Shaping a minibinder for an Hsp90 ATPase activator homologue

The surface this binder covers runs from a cluster of aromatic side chains, past a loop bearing a tyrosine, to helices that mix leucine and isoleucine with histidines and charged residues. It belongs to Activator of Hsp90 ATPase homologue 1/2-like C-terminal domain-containing protein.

The target sequence: MNQNLILKKNISIQAPIAKVWNGLIDPEIIKLYLYGTQTISDWKEGSSIVFTGVWEGKEYKDHGTILKLEKEKIFRYNYWSRFSGVPDIPENYSILTFELKSEGIFTSLSLTQENFPNQTSYEHSDGGWDHALKILKDLLEK

The starting design, a helical minibinder of 66 residues: QVKFNAEQKALVDELKKEFRAFKKEKAKKGLNRYDVNDFMGKAMDRAIPLFDAKQIAEVFKQVQAQ

Structure prediction before any mutation:
């Protein structure tokens, strides 16, 4: 299957770039905009990143590897979810890239997600990130 | 210790009731994680204007526990 589906989201947040960066890598903030998801990582390039929660009384773990982590510039990781319906092999990992740029009193946040294993995963991420990014923006601007 | 005023409590109670009804309806058709995430995202959109960041975490916790 050709997975040329590319998700792109762009938002402008009226907050300092350091605050926005912290929102991307602080597990307590991530939990607030990612639906209670617990995030566990050593926060180094090459480290694992694990996303856990509870579904129907059972713990789940989605995971990936941090590919790039440059403070206040770029955070990139690959990602596989057990809810994707495809095996946990490298070909089935999507890649998420967050990029920040300071623009006066605003911080520009760009999200790209690519290499989706199927249309369903794309649609779920597309809708999920719309809500998540709005929540993140509102939290950081409070 | 997280506290809510009367208006905040009313919204939380409403969201709890809505989540229980949502789960009951979706259970007939197979509730999945993405349906819950969509509900929670919309619920948080309604909560953010009324609560501070510390309170938002408690709202999510209480509603999802239903």
């Amino acid at each position: 299957m050709n997975q040329n589906l590319i998700l792109k989201k762009n938002i402008s947040i009226q907050a300092p770039i350091a605050k926005v960066w912290n929102g991307l890598i602080d597990p307590e903030i991530i939990k607030l905009y990612l639906y209670g998801t617990q995030t566990i990582s050593d926060w180094k390039e090459g480290s694992s990143i694990v996303f856990t929660g509870v579904w129907e009384g059972k713990e789940y773990k989605d995971h990936g590897t941090i590919l790039k982590l440059e403070k206040e510039k770029i955070f990139r990781y690959n990602y596989w979810s057990r809810f994707s319906g495809v095996p946990d092999i490298p070909e089935n990992y999507s890649i998420l890239t967050f990029e920040l740029k300071s623009e006066g009193i605003f911080t520009s946040l760009s999200l790209t997600q690519e290499n989706f294993p199927n249309q369903t995963s794309y649609e779920h991420s597309d809708g999920g990130w719309d809500h998540a990014l709005k929540i993140l923006k509102d939290l950081l601007e409070k | 210790q997280v506290k809510f005023n009367a208006e905040q409590k009313a919204l939380v109670d409403e969201l709890k009731k809505e989540f229980r009804a949502f789960k009951k309806e979706k259970a007939k058709k197979g509730l999945n994680r993405y349906d819950v995430n969509d509900f929670m995202g919309k619920a948080m959109d309604r909560a953010i204007p009324l609560f501070d960041a510390k309170q938002i975490a408690e709202v999510f916790k209480q509603v999802q526990a239903q």

Every structure and binding effect here is computed, not measured. Each round makes one or two swaps in the binder and compares the variant with the baseline, the best design so far. At the outset, the binder's second helix supplies most of the interface.

Round 1. What happens on changing Phe60 to Ile in the binder's third helix?

Result: Predicted affinity is much higher, and this becomes the baseline. The phenylalanine lies against target Tyr35 and Gly36, whereas isoleucine meets target Leu32 and Tyr35. Binder Met40 also settles against that tyrosine, and binder Gln64 hydrogen bonds to its backbone. The smaller, branched side chain may let its neighbors sit closer.

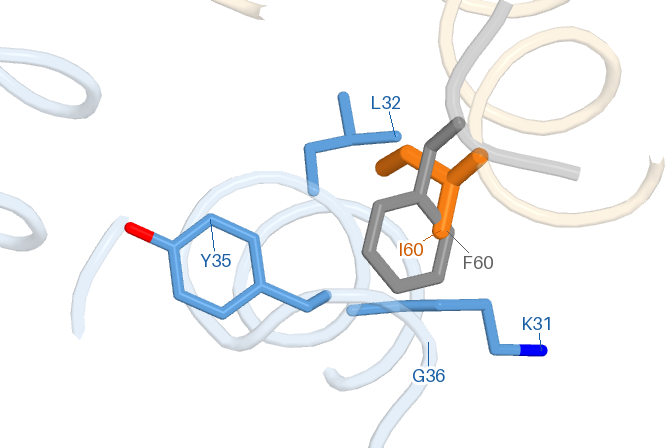
Phe60 to Ile, with the old side chain gray, the new one orange, and target Lys31, Leu32, Tyr35 and Gly36 blue. Here and below, any dashes link polar atoms that lie close in one sampled model; the discussion ignores those that don't recur across predictions.

Round 2. How does Leu31 to Asp, in a binder loop, fare?

Result: The predicted effect is strongly negative. Leucine rests against target Trp55, while aspartate only grazes it and neighboring Glu56. A short, charged side chain is probably a poor cover for an indole ring, especially beside another acid.

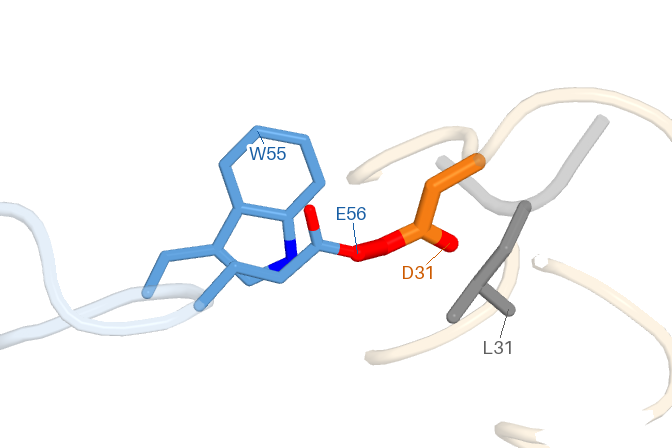
Leu31 to Asp beside target Trp55 and Glu56.

Round 3. What about Arg33 to Asn with Ile48 to Tyr, at opposite ends of the second helix?

Result: Predicted affinity is far lower. In the baseline, Arg33 lies against target Trp55, Tyr60 and Phe83 and forms a salt bridge with Asp62, while Ile48 nestles among target Ile135, Asp138, Leu139 and Lys142. The variant cannot be placed reliably on the target, so its contacts are unknown and neither swap can be singled out.

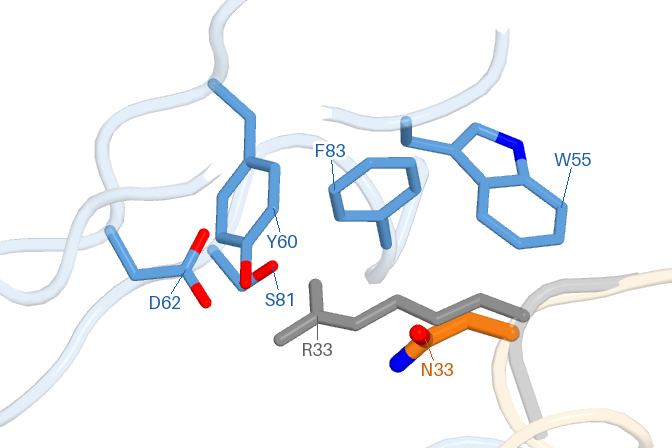
Arg33 to Asn, overlaid on the earlier design's pose, near target Trp55, Tyr60, Asp62 and Phe83.

Round 4. Does Pro49 to Ala, late in the second helix, matter?

Result: Predicted affinity is lower. Proline only brushes target Lys142, and alanine has no lasting contact. Nearby, binder Ile48 loses target Ile135, and binder Asp45 trades its salt bridge with target Lys134 for a hydrogen bond to His131. The rigid proline may help position these neighbors.

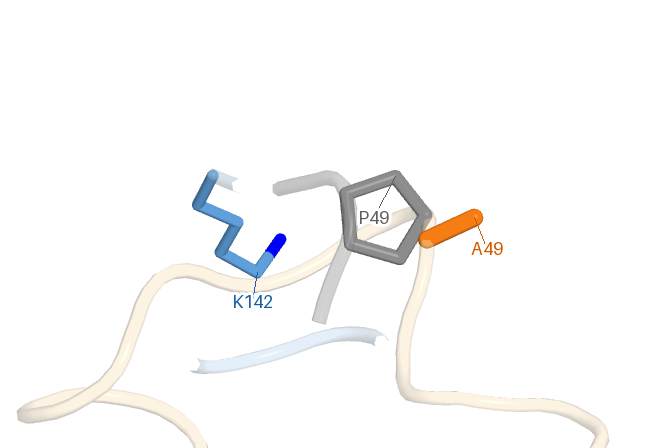
Pro49 to Ala near target Lys142.

Round 5. What does Met44 to Trp do in the middle of that helix?

Result: It has a large negative predicted effect. Methionine sits against target Ile135, but the tryptophan variant yields no trustworthy bound arrangement. Possibly a rigid double ring cannot fit where a slim, flexible chain does.

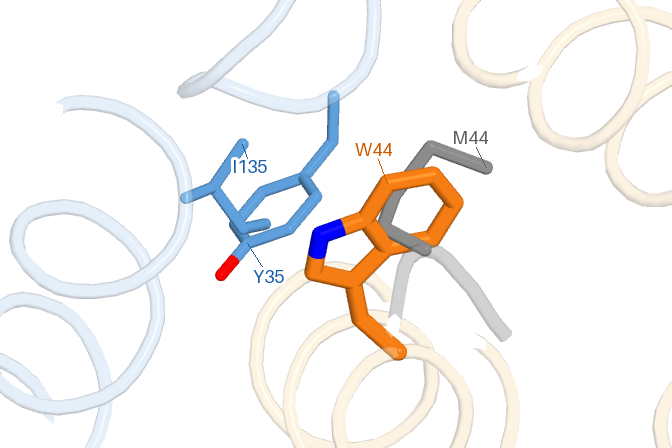
Met44 to Trp beside target Tyr35 and Ile135.

Round 6. How do Ile56 to Phe and Gln64 to Val work together in the third helix?

Result: The pair gives much lower predicted affinity. Isoleucine only skims target Leu32, and phenylalanine reaches target Ile135 and Leu139. Valine, however, cannot make the glutamine side chain's hydrogen bond to the backbone of target Tyr35. The cost could come from the missing bond, the added bulk, or both.

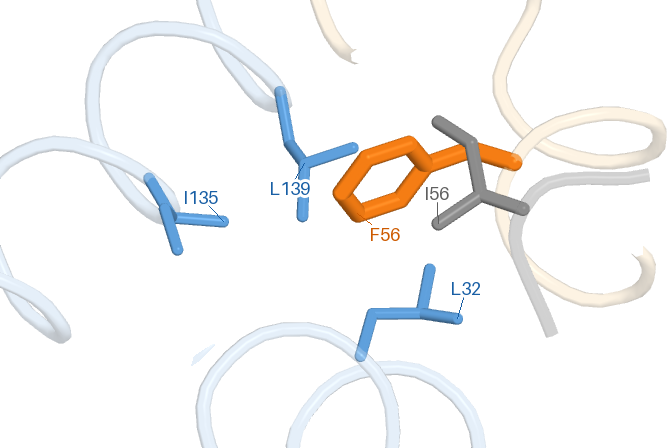
Ile56 to Phe among target Leu32, Ile135 and Leu139.

Round 7. What if the only swap is Ile48 to Phe?

Result: Predicted affinity is far lower. The ring meets the same target residues as isoleucine: Ile135, Asp138, Leu139 and Lys142. Yet binder Phe51 loses its backbone hydrogen bond to target Lys142, and binder Asp45 exchanges its salt bridge with target Lys134 for a hydrogen bond to His131. The ring seems to fit only by shifting its surroundings.

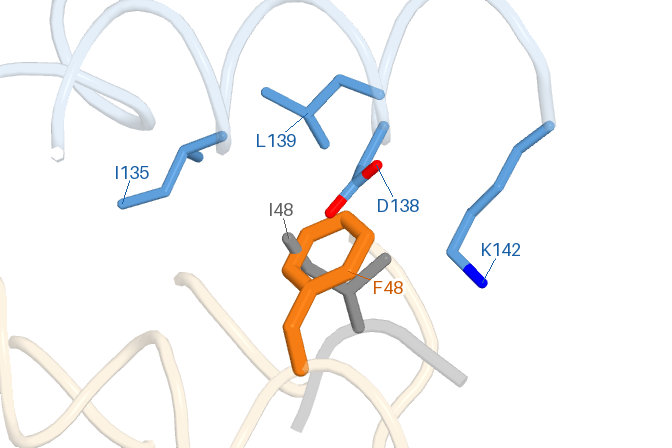
Ile48 to Phe among target Ile135, Asp138, Leu139 and Lys142.

Round 8. What comes of Arg33 to Lys, facing the aromatic cluster?

Result: Predicted affinity is about the same, so the baseline stays. Lysine keeps the contacts with target Trp55, Tyr60 and Phe83 but lacks the salt bridge to Asp62, which suggests that the bridge adds little.

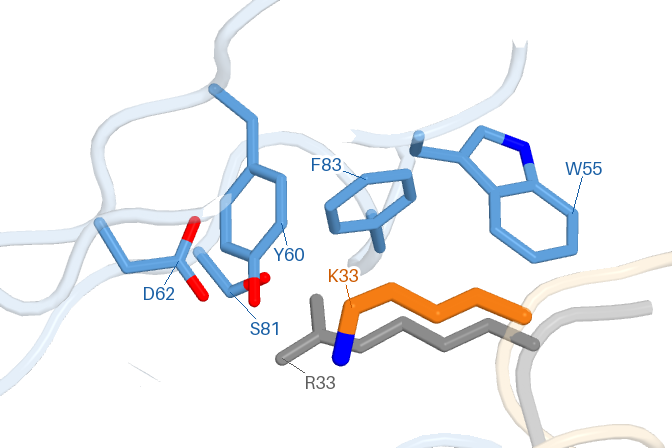
Arg33 to Lys near target Trp55, Tyr60, Asp62 and Phe83.

Round 9. And Arg33 to Ile?

Result: The predicted effect is positive, and Ile33 joins the baseline. Isoleucine touches the same aromatic rings without the salt bridge, and binder Tyr34 gains a hydrogen bond to the backbone of target Phe83. A nonpolar side chain plausibly suits this patch because no charge has to shed water to enter it.

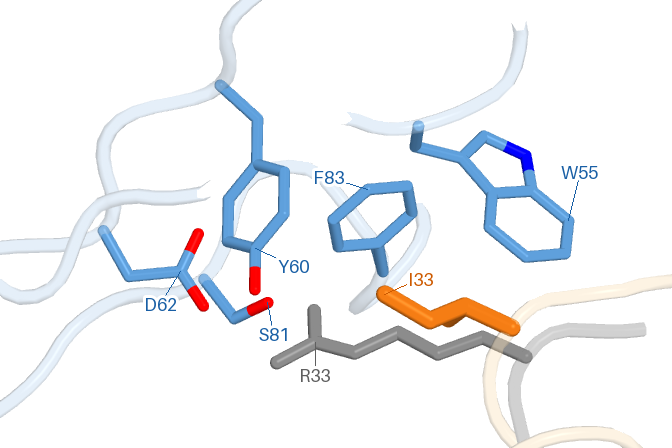
Arg33 to Ile near target Trp55, Tyr60, Asp62 and Phe83.

Round 10. What follows from Tyr34 to Gly plus Val36 to Glu, early in the second helix?

Result: Predicted affinity is much lower. Glycine gives up the tyrosine's packing and hydrogen bond with target Phe83 and scarcely reaches His124. Glutamate only grazes target Trp55, where valine sits snugly. Binder Leu31 also loses target Trp55, and binder Ile33 loses target Tyr60, so together the swaps appear to loosen the whole aromatic patch.

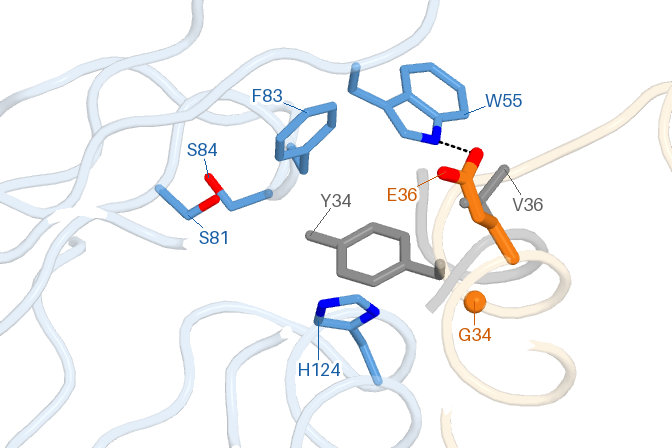
Tyr34 to Gly and Val36 to Glu near target Trp55, Phe83 and His124.

Round 11. How about Ile33 to Met with Ala57 to Trp, in the second and third helices?

Result: The combined predicted effect is negative. Methionine keeps the aromatic contacts, and tryptophan spreads over target Lys31, Leu32 and Gly36, where alanine hardly reaches Leu32. Meanwhile, binder Tyr34 loses its hydrogen bond and binder Ile56 comes off target Leu32. Those losses may outweigh the added surface, though either swap could be responsible.

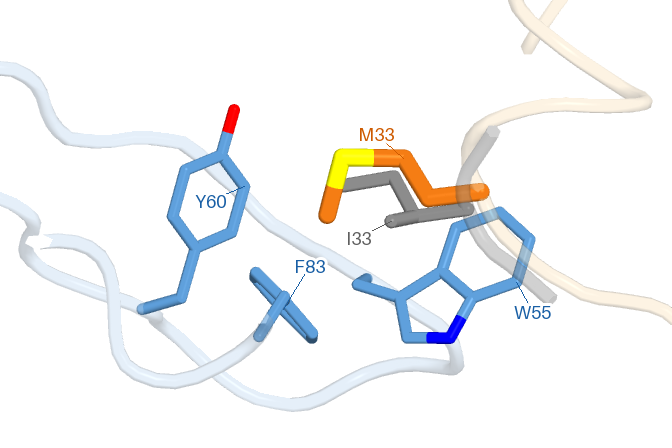
Ile33 to Met beside target Trp55, Tyr60 and Phe83.

Round 12. Does Phe51 to Met, in the loop between those helices, change anything?

Result: The predicted effect is roughly neutral, and the swap is not kept. Both residues hydrogen bond to target Lys142 through the backbone, which may explain the tolerance. Binder Ile56 loses its contact with target Leu32 at no evident cost.

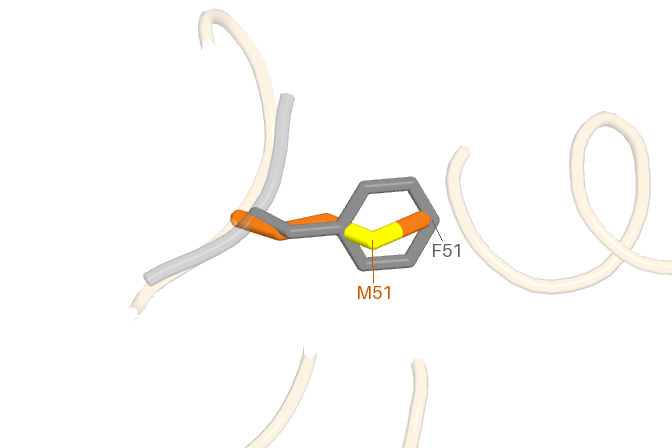
Phe51 to Met, with no target residue close enough to draw.

Round 13. What do Ala53 to Asn and Ile56 to Leu do in the third helix?

Result: Predicted affinity is higher, and both swaps enter the baseline. Asparagine rests against target Leu32, which alanine only skims. Leucine gives up the isoleucine's firmer contact there and lightly touches target Leu32, Leu139 and Lys142. Binder Met44 now reaches target Leu32 too. The pair may improve the fit around that residue, but their contributions cannot be separated.

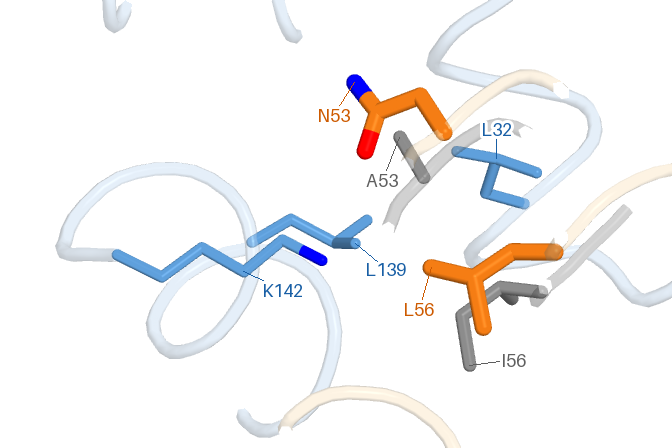
Ala53 to Asn and Ile56 to Leu near target Leu32, Leu139 and Lys142.

Round 14. What about Asn32 to Gly and Tyr34 to Met, where a loop enters the second helix?

Result: This variant has lower predicted affinity. Binder position 32 only brushes target Trp55 with either residue. Methionine keeps the tyrosine's contact with target His124 but not Phe83, and binder Met44 loses target Tyr35. The missing aromatic packing is a plausible cause, though it is not isolated here.

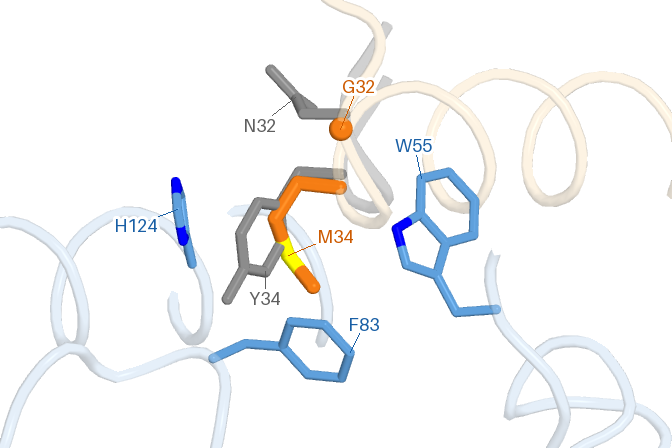
Tyr34 to Met and Asn32 to Gly near target Trp55, Phe83 and His124.

Round 15. And if Asn32 to Gly comes with Asn53 to Arg instead?

Result: Predicted affinity is essentially unchanged, and the baseline stands. Glycine again only brushes target Trp55. Arginine preserves the contact with target Leu32 while bringing its positive charge near target Lys19. Unless the swaps offset each other, both are tolerated, which points toward binder Tyr34 in the previous round.

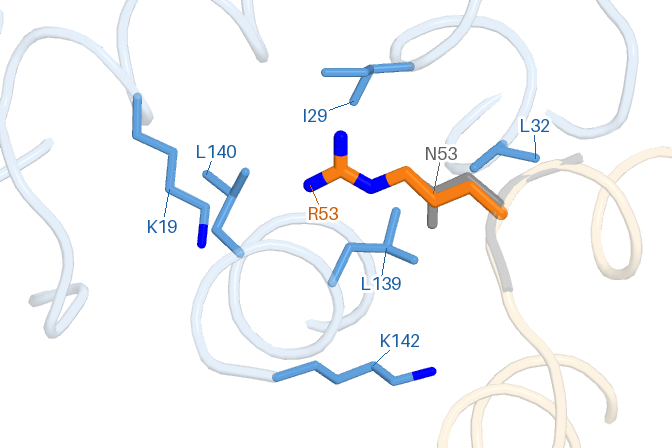
Asn53 to Arg near target Lys19, Ile29, Leu32 and Leu139.

Round 16. How does Gly41 to Ile, midway along the second helix, turn out?

Result: The predicted effect is large and negative. Glycine makes only faint contact with target Tyr35, His131 and Ile135, and isoleucine presses on the first two. Binder Tyr34 gains a hydrogen bond to target His124, but binder Asp38 loses its bond to target His131, and binder Met44 leaves target Leu32 and Tyr35. The added side chain probably acts as a wedge.

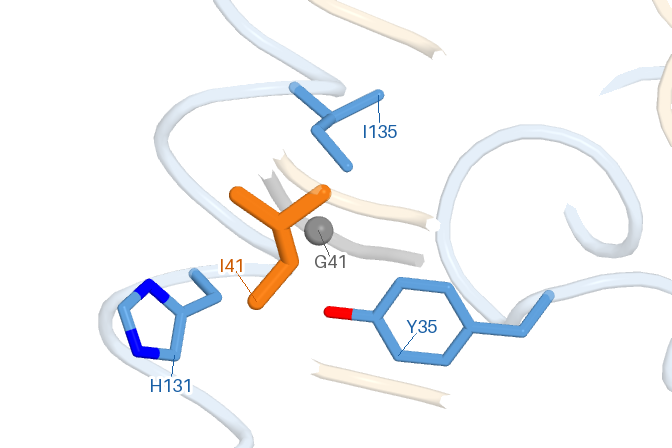
Gly41 to Ile beside target Tyr35, His131 and Ile135.

Round 17. What is the effect of Ile48 to Gln?

Result: Predicted affinity is lower. Glutamine still lies against target Ile135 and Leu139, keeps the backbone bond to Lys142, and adds a hydrogen bond to the Ile135 backbone. Packing against target Asp138 and Lys142 is lost, however, and binder Met44 leaves target Leu32. The new polar bond apparently cannot replace the nonpolar fit.

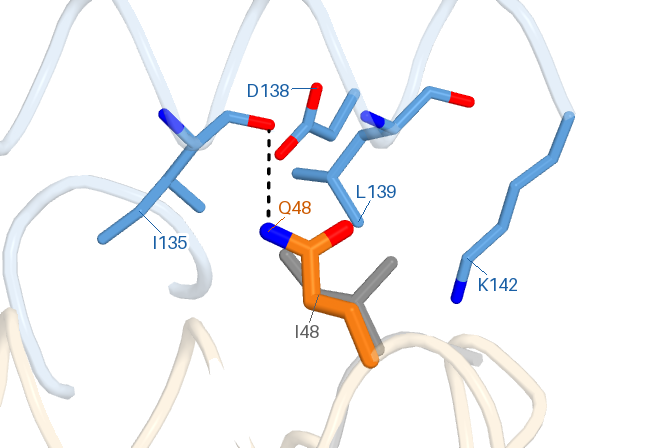
Ile48 to Gln among target Ile135, Asp138, Leu139 and Lys142.

Round 18. How does the aromatic cluster take Ile33 to Phe?

Result: There is little change in predicted affinity, so isoleucine stays. Both side chains contact target Trp55, Tyr60 and Phe83, suggesting that this patch has room for a ring but gives no extra reward for one.

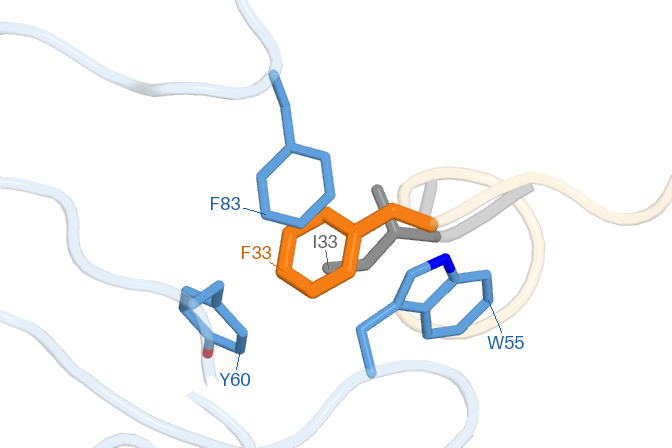
Ile33 to Phe beside target Trp55, Tyr60 and Phe83.

Round 19. What happens with Ile33 to Leu and Leu56 to Tyr?

Result: The predicted effect is strongly negative. Leucine retains the aromatic contacts, tyrosine leans more firmly on target Leu32, and binder Lys42 gains target His131. But binder Met44 loses target Leu32, Tyr35 and Ile135. The tyrosine may be crowding the center of the interface, although the paired swaps leave that uncertain.

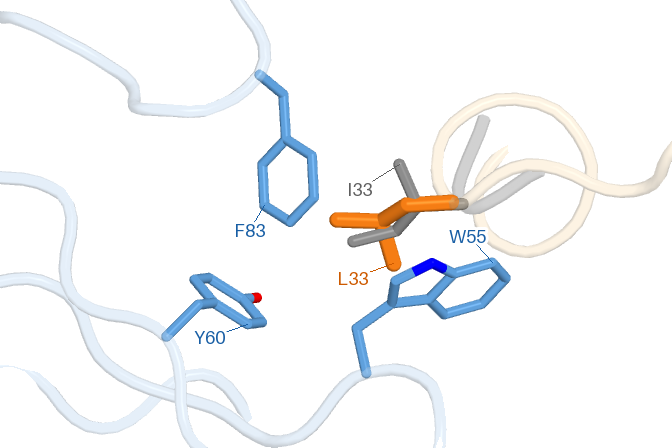
Ile33 to Leu beside target Trp55, Tyr60 and Phe83.

The best design overall is the baseline from round 13, carrying Arg33 to Ile, Ala53 to Asn, Ile56 to Leu and Phe60 to Ile. Its predicted affinity is far higher than that of the starting design, and its interface is modelled with confidence.

Its sequence: QVKFNAEQKALVDELKKEFRAFKKEKAKKGLNIYDVNDFMGKAMDRAIPLFDNKQLAEVIKQVQAQ

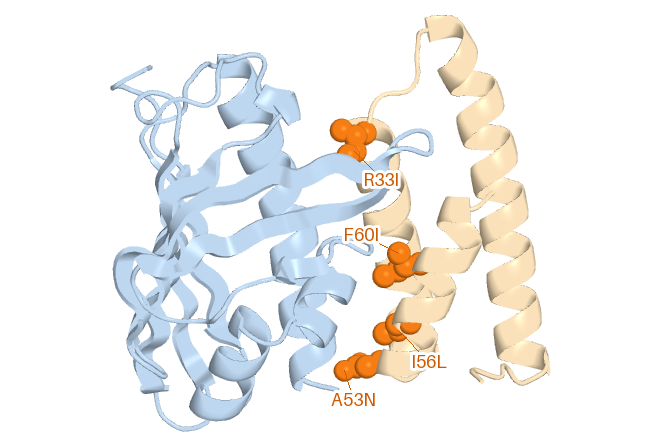
The whole final complex, with the target pale blue, the binder pale orange, and side chains that differ from the start as orange spheres.

So what does this target want? At its aromatic cluster, the predictions favor nonpolar cover: binder Leu31 and Val36 against target Trp55, isoleucine or phenylalanine at binder position 33, and binder Tyr34 against target Phe83 and His124. In the center, they favor a close fit, with tiny Gly41, flexible Met44 and compact Ile60 on the binder. Against target Ile135 and Leu139, they prefer isoleucine at binder position 48 to either phenylalanine or glutamine, with Pro49 beside it. The binder's Asn53 and Leu56 are favored as a pair near target Leu32.

Polar links complete the modelled interface, joining binder Asp38, Asp45 and Gln64 to target His131, Lys134 and the Tyr35 backbone, respectively, while binder positions 48 and 51 make backbone hydrogen bonds with target Lys142. The predictions argue against acidic residues beside target Trp55 and added bulk at binder positions 41, 44 and 48. Aromatic rings at binder position 56 also look risky, although that evidence comes only from paired swaps.